The target is an ABM domain-containing protein from an Actinomycetes bacterium.

Target sequence: MESFYLIATIKPRHDKVVEAKEALRTLVAATKAEPGCEVYDLVFGTGGFEGAGSMDAGDWLMIERWASRVAWDAHMESAHVKHLSSIQKDFLREPSQLRFYTVN

Starting nanobody, numbered sequentially along the chain, as is the target: QVQLQESGGGLVQAGGSLRLSCAASGRTFSTYYMGWFRQAPGKEREFVATITPSGRSTYYTDSVKGRFTISRDNAKNTVYLQMNSLKPDDTAVYYCAATEGWALGSDDASWYDYWGQGTQVTVSS

The predicted pose of the binder on its target:
């Protein structure tokens, strides 16, 4: 009941892909060290595997799993999230949208 | 269907205090950043304050630091703006806003997805 998945959309500016990846990789590294962070993966659309169709081009997701709401609240108060928040307009074209999921 | 509704505006003398409330209906905003913006006649909408989903961190525009306090009560699905030491320059329509994304320190109105209708605050000298 307390654990959950979270999927966040990530929409990089077309001319800032390298900068976006670098900033988000730094966020990922810091976040994975947090208590209660079980999954924190930045994932990218591929052209598909051989013979398969592509995923959404140019848009990314952060796939997250948190042990509790308390852990996620602490994450959102962390220095690394606050830093990302202060710079995200430099490399994202839109704010992230969040979708929360329970695990059965 | 999500609605934000501000209340608590009115006429107040300079140096006075006023507390604005913003109630959400249709869903809970406990995972959202919440913020306040204001717009005086003939001016662009101006950032006032923002607060994290948990309520533990806040960010303010310089002109209101030390005078205004943003807070939230997630159990009541409500955000507040306590305005002290009011000045005539604080006269404006005040808007409540919300976004899901990473938004602490986000002073750009275009990053907020949901908006209230506004409440008028008038500070007389």
């Amino acid at each position: 009941m307390e654990s959950f998945y979270l999927i966040a959309t990530i929409k990089p500016r077309h001319d800032k892909v390298v900068e976006a990846k670098e900033a988000l990789r730094t966020l990922v590294a810091a976040t994975k060290a947090e208590p209660g962070c079980e999954v924190y993966d930045l994932v990218f659309g591929t052209g598909g595997f051989e013979g398969a169709g592509s995923m959404d081009a140019g848009d990314w997701l952060m796939i997250e799993r948190w042990a509790s709401r308390v852990a996620w609240d602490a994450h959102m108060e962390s220095a690394h999230v606050k830093h990302l928040s202060s710079i995200q307009k430099d490399f994202l074209r839109e704010p992230s949208q969040l979708r929360f999921y329970t695990v059965n | 269907q999500v609605q934000l509704q501000e209340s608590g505006g009115g006429l107040v003398q300079a140096g006075g205090s006023l507390r604005l409330s913003c109630a959400a209906s249709g869903r809970t905003f406990s995972t959202y950043y919440m913020g306040w913006f204001r717009q005086a006649p003939g001016k662009e909408r101006e950032f006032v304050a923002t607060i994290t989903p948990s309520g533990r961190s806040t960010y303010y525009t310089d002109s209101v630091k030390g005078r205004f306090t943003i807070s939230r009560d997630n159990a009541k699905n409500t955000v507040y703006l306590q305005m002290n030491s009011l000045k005539p320059d604080d006269t404006a329509v005040y808007y409540c806003a919300a976004t899901e994304g990473w938004a602490l320190g986000s002073d750009d109105a275009s990053w907020y997805d949901y908006w209230g209708q506004g409440t008028q605050v008038t500070v007389s000298s």

All structures and effects on binding described here are computer predictions, not laboratory measurements.

Problem 1. The starting nanobody, the first parent sequence, receives Pro53Lys + Ser54Ala in CDR2. Pro53 rests against target Trp72, while Ser54 touches target Asp73 and hydrogen-bonds to target Glu77. What is the effect on binding?

Solution. The predicted effect is strongly negative, and the design has no reliable binding orientation. Alanine lacks the hydroxyl that bonds to Glu77, and lysine replaces a rigid ring with a flexible, charged chain. Either change could be responsible.

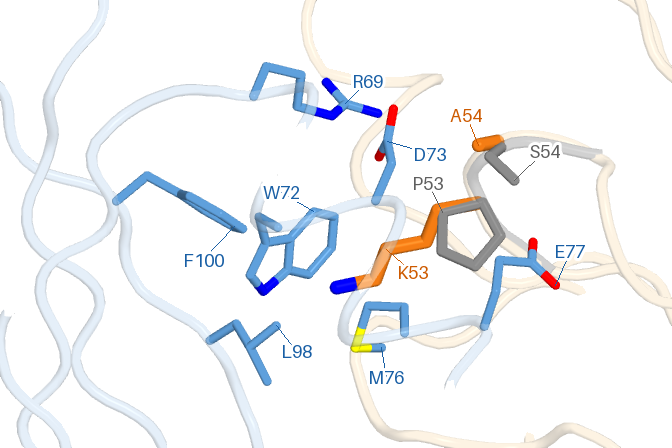
Pro53Lys + Ser54Ala, overlaid on the parent's pose near target Trp72, Asp73 and Glu77, with old side chains gray, new ones orange and target residues blue. Dashes in these pictures mark polar contacts in a single prediction; the text goes by what most predictions agree on, which may be fewer bonds.

Problem 2. In CDR3, binder Thr99 grazes target Pro95, and Gly101 makes a backbone-to-backbone hydrogen bond with target Ser96. How does Thr99Gln + Gly101Tyr fare?

Solution. This pair has a strongly negative predicted effect and leaves the placement of the nanobody uncertain. A large side chain may disturb the close backbone approach that glycine allows, although Gln99 could also contribute.

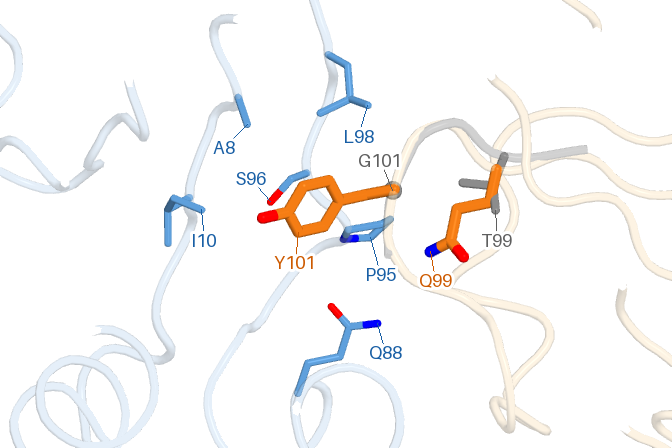
Thr99Gln + Gly101Tyr near target Pro95, Ser96 and Leu98.

Problem 3. Binder Thr52 lies against target Glu77 and hydrogen-bonds to it, while Gly55, also in CDR2, only brushes that residue. What follows from Thr52Ser + Gly55Ile?

Solution. The predicted effect is strongly negative, with no dependable model of the complex. Serine keeps the hydroxyl, so the likelier cause is isoleucine, whose branched side chain may strain a turn that relies on glycine's flexibility.

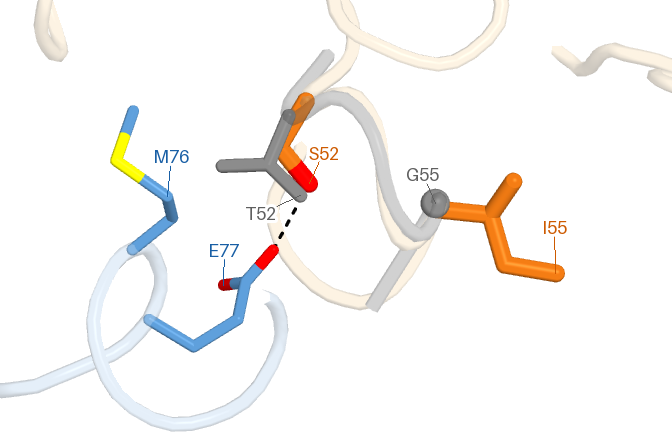
Thr52Ser + Gly55Ile beside target Met76 and Glu77.

Problem 4. Trp102 in CDR3 packs against target Ile10, Leu24, Leu27, Met76 and Leu84, and its backbone hydrogen-bonds to target Gln88. What does Trp102Phe do?

Solution. The predicted effect is positive, and this design becomes the parent sequence. Phe102 keeps the Gln88 bond and contacts target Met76, Val81, Leu84 and Ser85. The smaller ring gives up Ile10, Leu24 and Leu27 but may fit the hydrophobic pocket more comfortably.

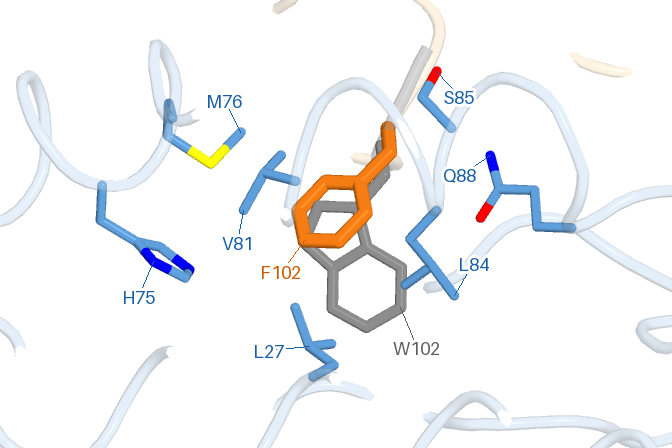
Trp102Phe among target Leu27, Met76, Val81, Leu84, Ser85 and Gln88.

Problem 5. Binder Gly101 pairs its backbone with that of target Ser96. What happens with Gly101Arg alone?

Solution. A strongly negative effect is predicted. Arg101 forms a salt bridge with target Glu94 and both touches Pro95 and bonds to its backbone. Binder Phe102 takes over the Ser96 bond, but binder Glu100 loses target Leu98, and Thr31 loses target Trp72. As with tyrosine, bulk here probably displaces the loop, outweighing the new contacts.

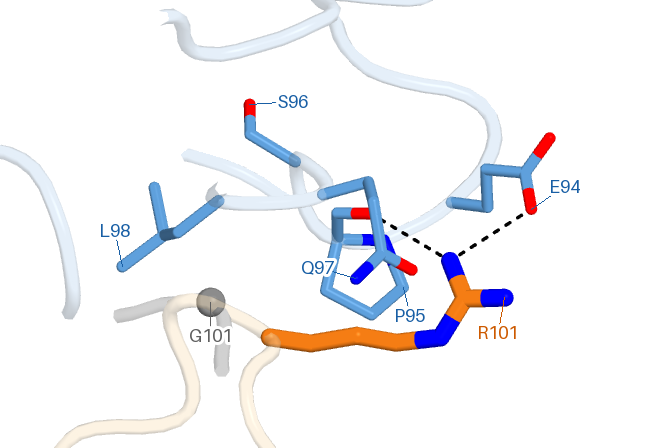
Gly101Arg beside target Glu94, Pro95, Ser96 and Leu98.

Problem 6. Thr31 in CDR1 touches target Trp72 and Phe100. Binder Phe102 sits among target Met76, Val81, Leu84 and Ser85, with a backbone bond to Gln88. How does Thr31Tyr + Phe102Tyr compare?

Solution. For this design the predicted effect is strongly negative. Tyr31 adds a contact with target Arg69. Tyr102 hydrogen-bonds to target Glu64 but no longer packs against Leu84 or Ser85, and binder Leu104 loses its backbone bond to Ser85. The hydroxyl may pull the ring out of position, though Tyr31 may share the blame.

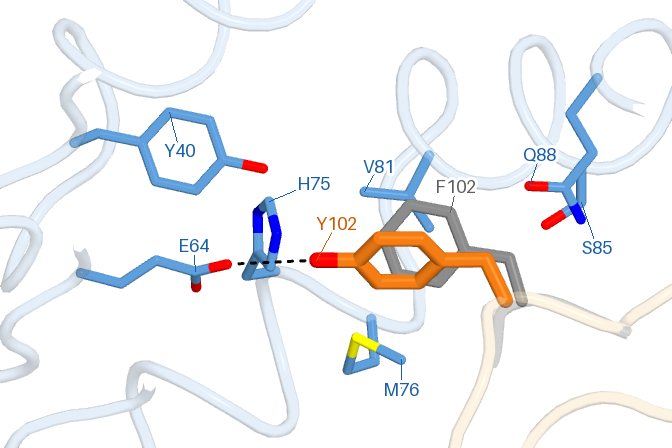
Phe102Tyr near target Glu64, Met76, Val81 and Ser85.

Problem 7. In CDR3, Glu100 touches target Leu98 and hydrogen-bonds to its backbone. Leu104 touches target Lys82 and makes a backbone bond to target Ser85. What is expected of Glu100Gln + Leu104Ala?

Solution. The pair has a positive predicted effect, and both mutations enter the parent sequence. The new residues keep the same contacts, so these do not explain the gain. A neutral amide may be easier to bury than a carboxylate, or alanine may trim unneeded bulk.

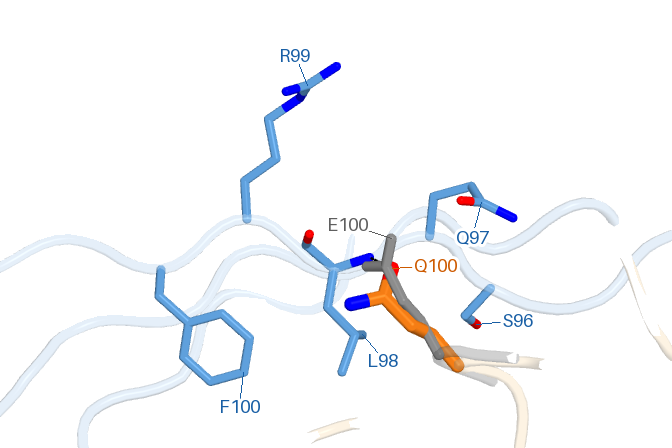
Glu100Gln beside target Gln97, Leu98 and Arg99.

Problem 8. Near the end of CDR3, Tyr112 has no lasting contact with the target, and Asp113 hydrogen-bonds to target Gln97. What does Tyr112Ile + Asp113His change?

Solution. The predicted effect is neutral, so the parent sequence stays. Ile112 also stays clear of the target, and His113 trades the hydrogen bond for packing against target Pro95 and Gln97. Binder Phe102 gains target Leu27 but loses Met76 and Val81, and Gly101 loses its bond to target Ser96. Gains and losses may cancel.

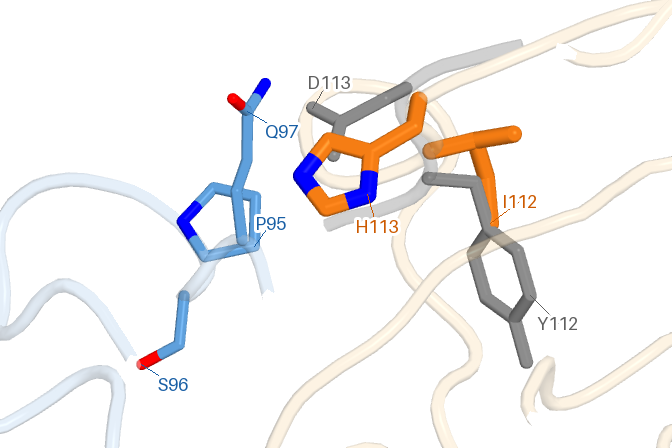
Tyr112Ile + Asp113His, with target Pro95, Ser96 and Gln97.

Problem 9. Arg56 in CDR2 hydrogen-bonds to the backbone of target Asp73 and lies along target Glu77. What is the effect of Arg56Tyr?

Solution. Essentially no change is predicted, and arginine is retained. Tyr56 keeps the Glu77 contact without the Asp73 bond, suggesting that neither this bond nor the positive charge is essential.

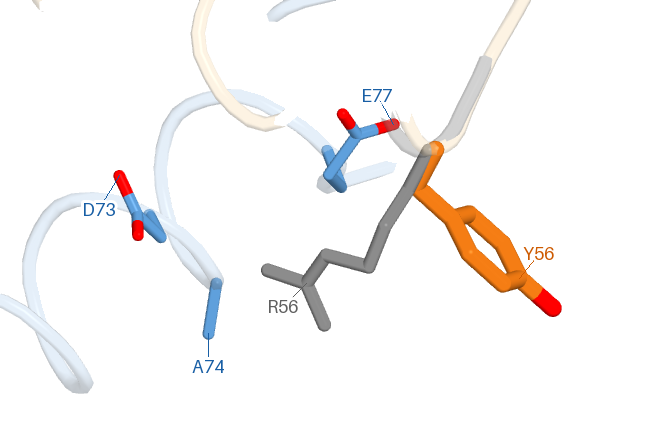
Arg56Tyr beside target Asp73, Ala74 and Glu77.

Problem 10. Tyr33 in CDR1 rests on target Met76. How does Tyr33Phe, which removes only the hydroxyl, perform?

Solution. The predicted effect is negative. Phe33 still touches Met76, but binder Phe102 exchanges target Met76 and Val81 for Leu27 and Ser96, and Gly101 loses its Ser96 bond. Similar shifts accompany the neutral result in Problem 8, so they do not settle the cause. The hydroxyl may help organize the surrounding interface.

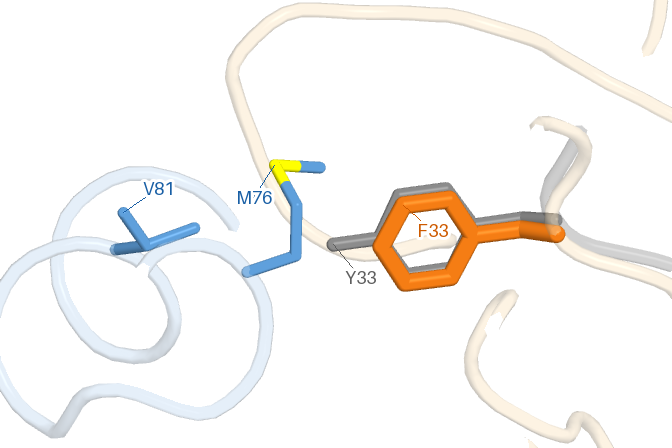
Tyr33Phe near target Met76 and Val81.

Problem 11. Binder Ser54 touches target Asp73 and hydrogen-bonds to target Glu77. What does Ser54Leu do by itself?

Solution. Its predicted effect is strongly negative, and no trustworthy binding pose emerges. Leucine puts a bulky nonpolar group beside two acidic residues. Like alanine in Problem 1, it cannot supply the side-chain hydrogen bond, which suggests that the hydroxyl matters.

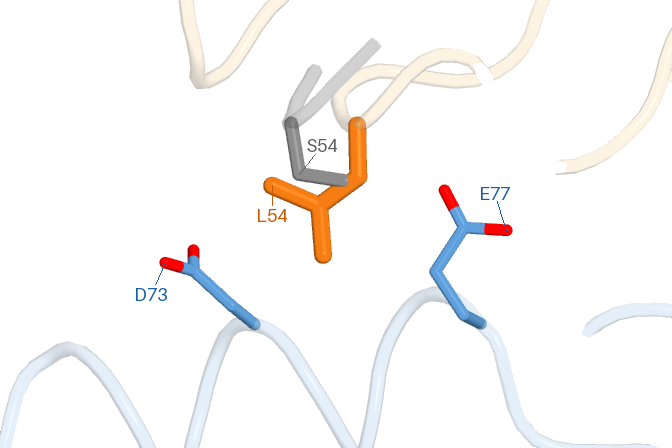
Ser54Leu beside target Asp73 and Glu77.

Problem 12. Binder Thr52 touches and hydrogen-bonds to target Glu77, and Ala103 in CDR3 bonds through its backbone to target Ser85. What results from Thr52Ser + Ala103Asn?

Solution. Here the predicted effect is negative. Ser52 keeps the hydrogen bond but not the packing, while Asn103 keeps the Ser85 bond and adds one to target Gln88. Binder Tyr33 gains a bond to the backbone of target Met76, Phe102 exchanges Met76 for target Leu27, and Gly101 loses target Ser96. These mixed changes give no clear cause.

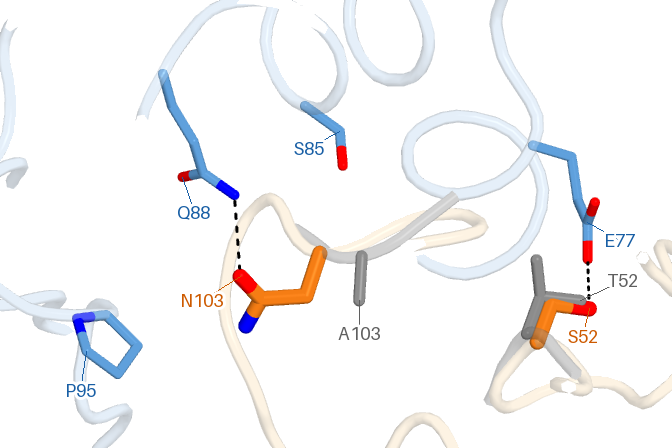
Thr52Ser + Ala103Asn, with target Glu77, Ser85 and Gln88.

Problem 13. Asp108 in CDR3 lies against target Lys89 and forms a salt bridge with it. How does Asp108Asn fare?

Solution. The mutation has a strongly negative predicted effect. Asn108 still touches Lys89, but the salt bridge is gone. Because the two side chains are nearly the same size, the lost charge is the likely reason.

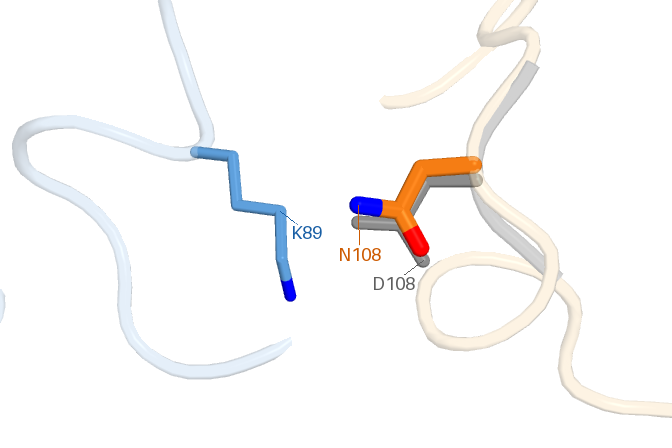
Asp108Asn beside target Lys89.

Problem 14. Binder Phe102 packs against target Met76, Val81, Leu84 and Ser85, with backbone bonds to Ser85 and Gln88. Binder Ala104 touches target Lys82 and also bonds to Ser85. What about Phe102Leu + Ala104Ser?

Solution. The predicted effect is roughly neutral, and neither mutation is kept. Leu102 contacts target Ala8, Ile10, Met62 and Leu84, while Ser104 makes backbone bonds to Ser85 and Gln88. Binder Gln100 and Gly101 lose their bonds to target Leu98 and Ser96. The pocket seems to accept another nonpolar side chain in a different arrangement.

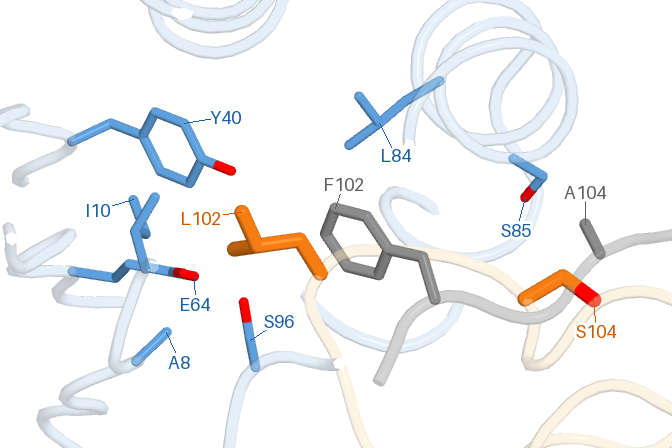
Phe102Leu + Ala104Ser, with the parent overlaid on the new pose, near target Ala8, Ile10, Leu84 and Ser85.

Problem 15. In the parent sequence, Thr52 touches and bonds to target Glu77, Ala103 bonds to target Ser85, and Asp113 bonds to target Gln97. What is the effect of Thr52Ser + Ala103Asn + Asp113His?

Solution. Together they have a positive predicted effect, and all three join the parent sequence. Ser52 and Asn103 bond as in Problem 12, and His113 packs against target Pro95 and Gln97. Binder Phe102 gains target Leu27, while Gly101 loses its Ser96 bond. Only His113 separates this design from Problem 12, so it helps in this setting, perhaps through its ring packing. Its neutral showing alongside Ile112 suggests that the benefit depends on context.

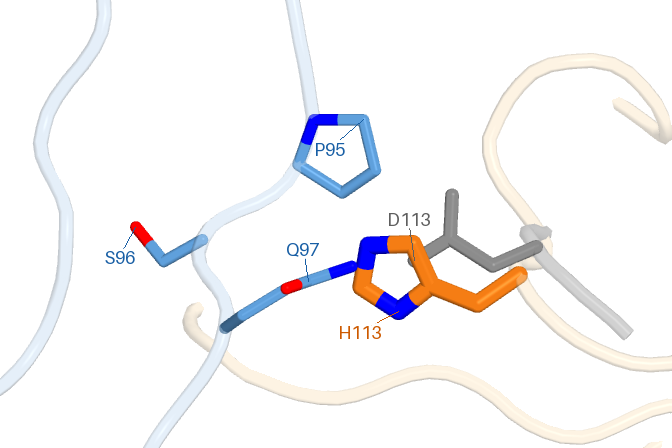
Asp113His beside target Pro95, Ser96 and Gln97.

Problem 16. Ser30 in CDR1 hydrogen-bonds to target Arg69 through both backbone and side chain. Binder Thr99 grazes target Pro95, and Tyr114 has no lasting target contact. How does Ser30Asp + Thr99Met + Tyr114Val compare?

Solution. The predicted effect is strongly negative. Asp30 gains a salt bridge with Arg69, Met99 still only skims Pro95, and Val114 stays clear of the target. Binder Phe102 stops packing against target Ser85, and His113 loses target Gln97. Changes at positions 99 and 114 may unsettle the base of CDR3, but no single mutation can be blamed.

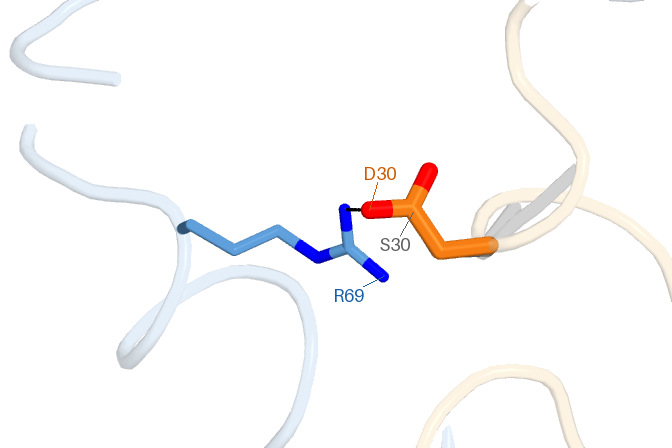
Ser30Asp beside target Arg69.

Problem 17. Binder Ser30 hydrogen-bonds to target Arg69, and Ser57 in CDR2 to target Glu77 and Lys82. Binder Gln100 touches target Leu98 and bonds to its backbone. What follows from Ser30Glu + Ser57Asn + Gln100Leu?

Solution. A strongly negative effect is predicted, with no credible binding arrangement. Leucine cannot make the side-chain bond to Leu98, and longer replacements for the serines may misalign their hydrogen bonds. The contributions cannot be separated.

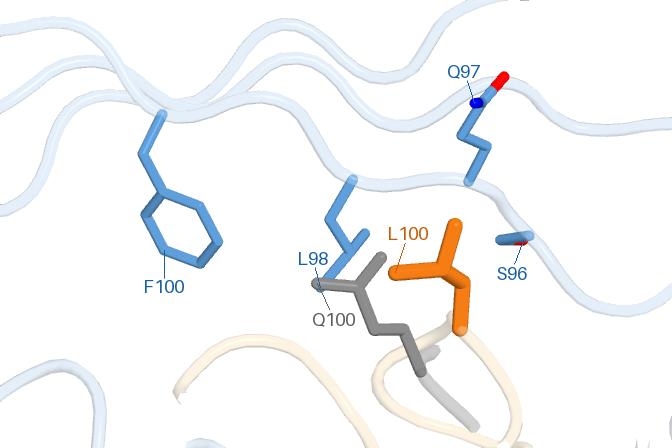
Gln100Leu near target Gln97, Leu98 and Phe100.

The best design overall comes from Problem 15 and carries Thr52Ser + Glu100Gln + Trp102Phe + Ala103Asn + Leu104Ala + Asp113His. Its predicted improvement over the starting nanobody is large, and its interface is modelled with confidence.

Final sequence: QVQLQESGGGLVQAGGSLRLSCAASGRTFSTYYMGWFRQAPGKEREFVATISPSGRSTYYTDSVKGRFTISRDNAKNTVYLQMNSLKPDDTAVYYCAATQGFNAGSDDASWYHYWGQGTQVTVSS

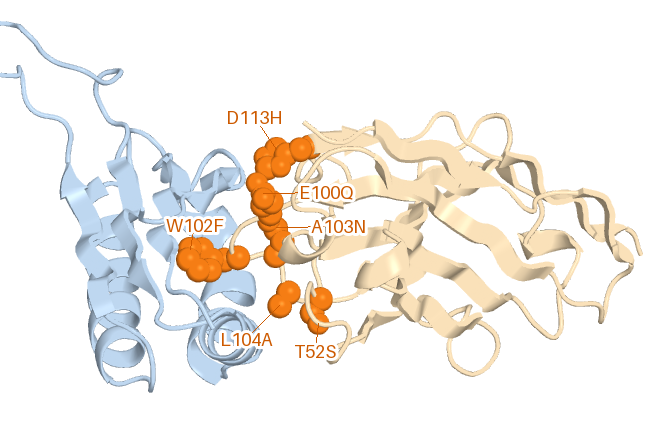
The whole final complex, with the target pale blue, the binder pale orange and side chains that differ from the start as orange spheres.

Against this target, the predictions favor a medium-sized nonpolar residue at binder position 102, such as phenylalanine, in the pocket around target Leu27, Val81 and Leu84. They favor a negative charge at 108 facing target Lys89 and small hydroxyl side chains at 52, 54 and 57 around target Glu77. Tyr33 is preferred against target Met76, while position 56 accepts arginine or tyrosine.

In CDR3, the favored combination has Gln100 bonding to the backbone of target Leu98, Asn103 and Ala104 along the helix bearing target Ser85, and His113 against target Pro95 and Gln97. Binder Ser30, Thr31 and Trp111 complete the interface at target Arg69, Trp72 and the stretch from Gln88 to Pro95, respectively.

The predictions argue against bulk at binder position 101, a nonpolar residue at 54 and loss of the charge at 108. From combined mutations only, they also suggest caution in replacing Pro53 or Gly55, or placing an acid at 30 or tyrosine at 31 or 102. A new salt bridge alone does not ensure better predicted binding.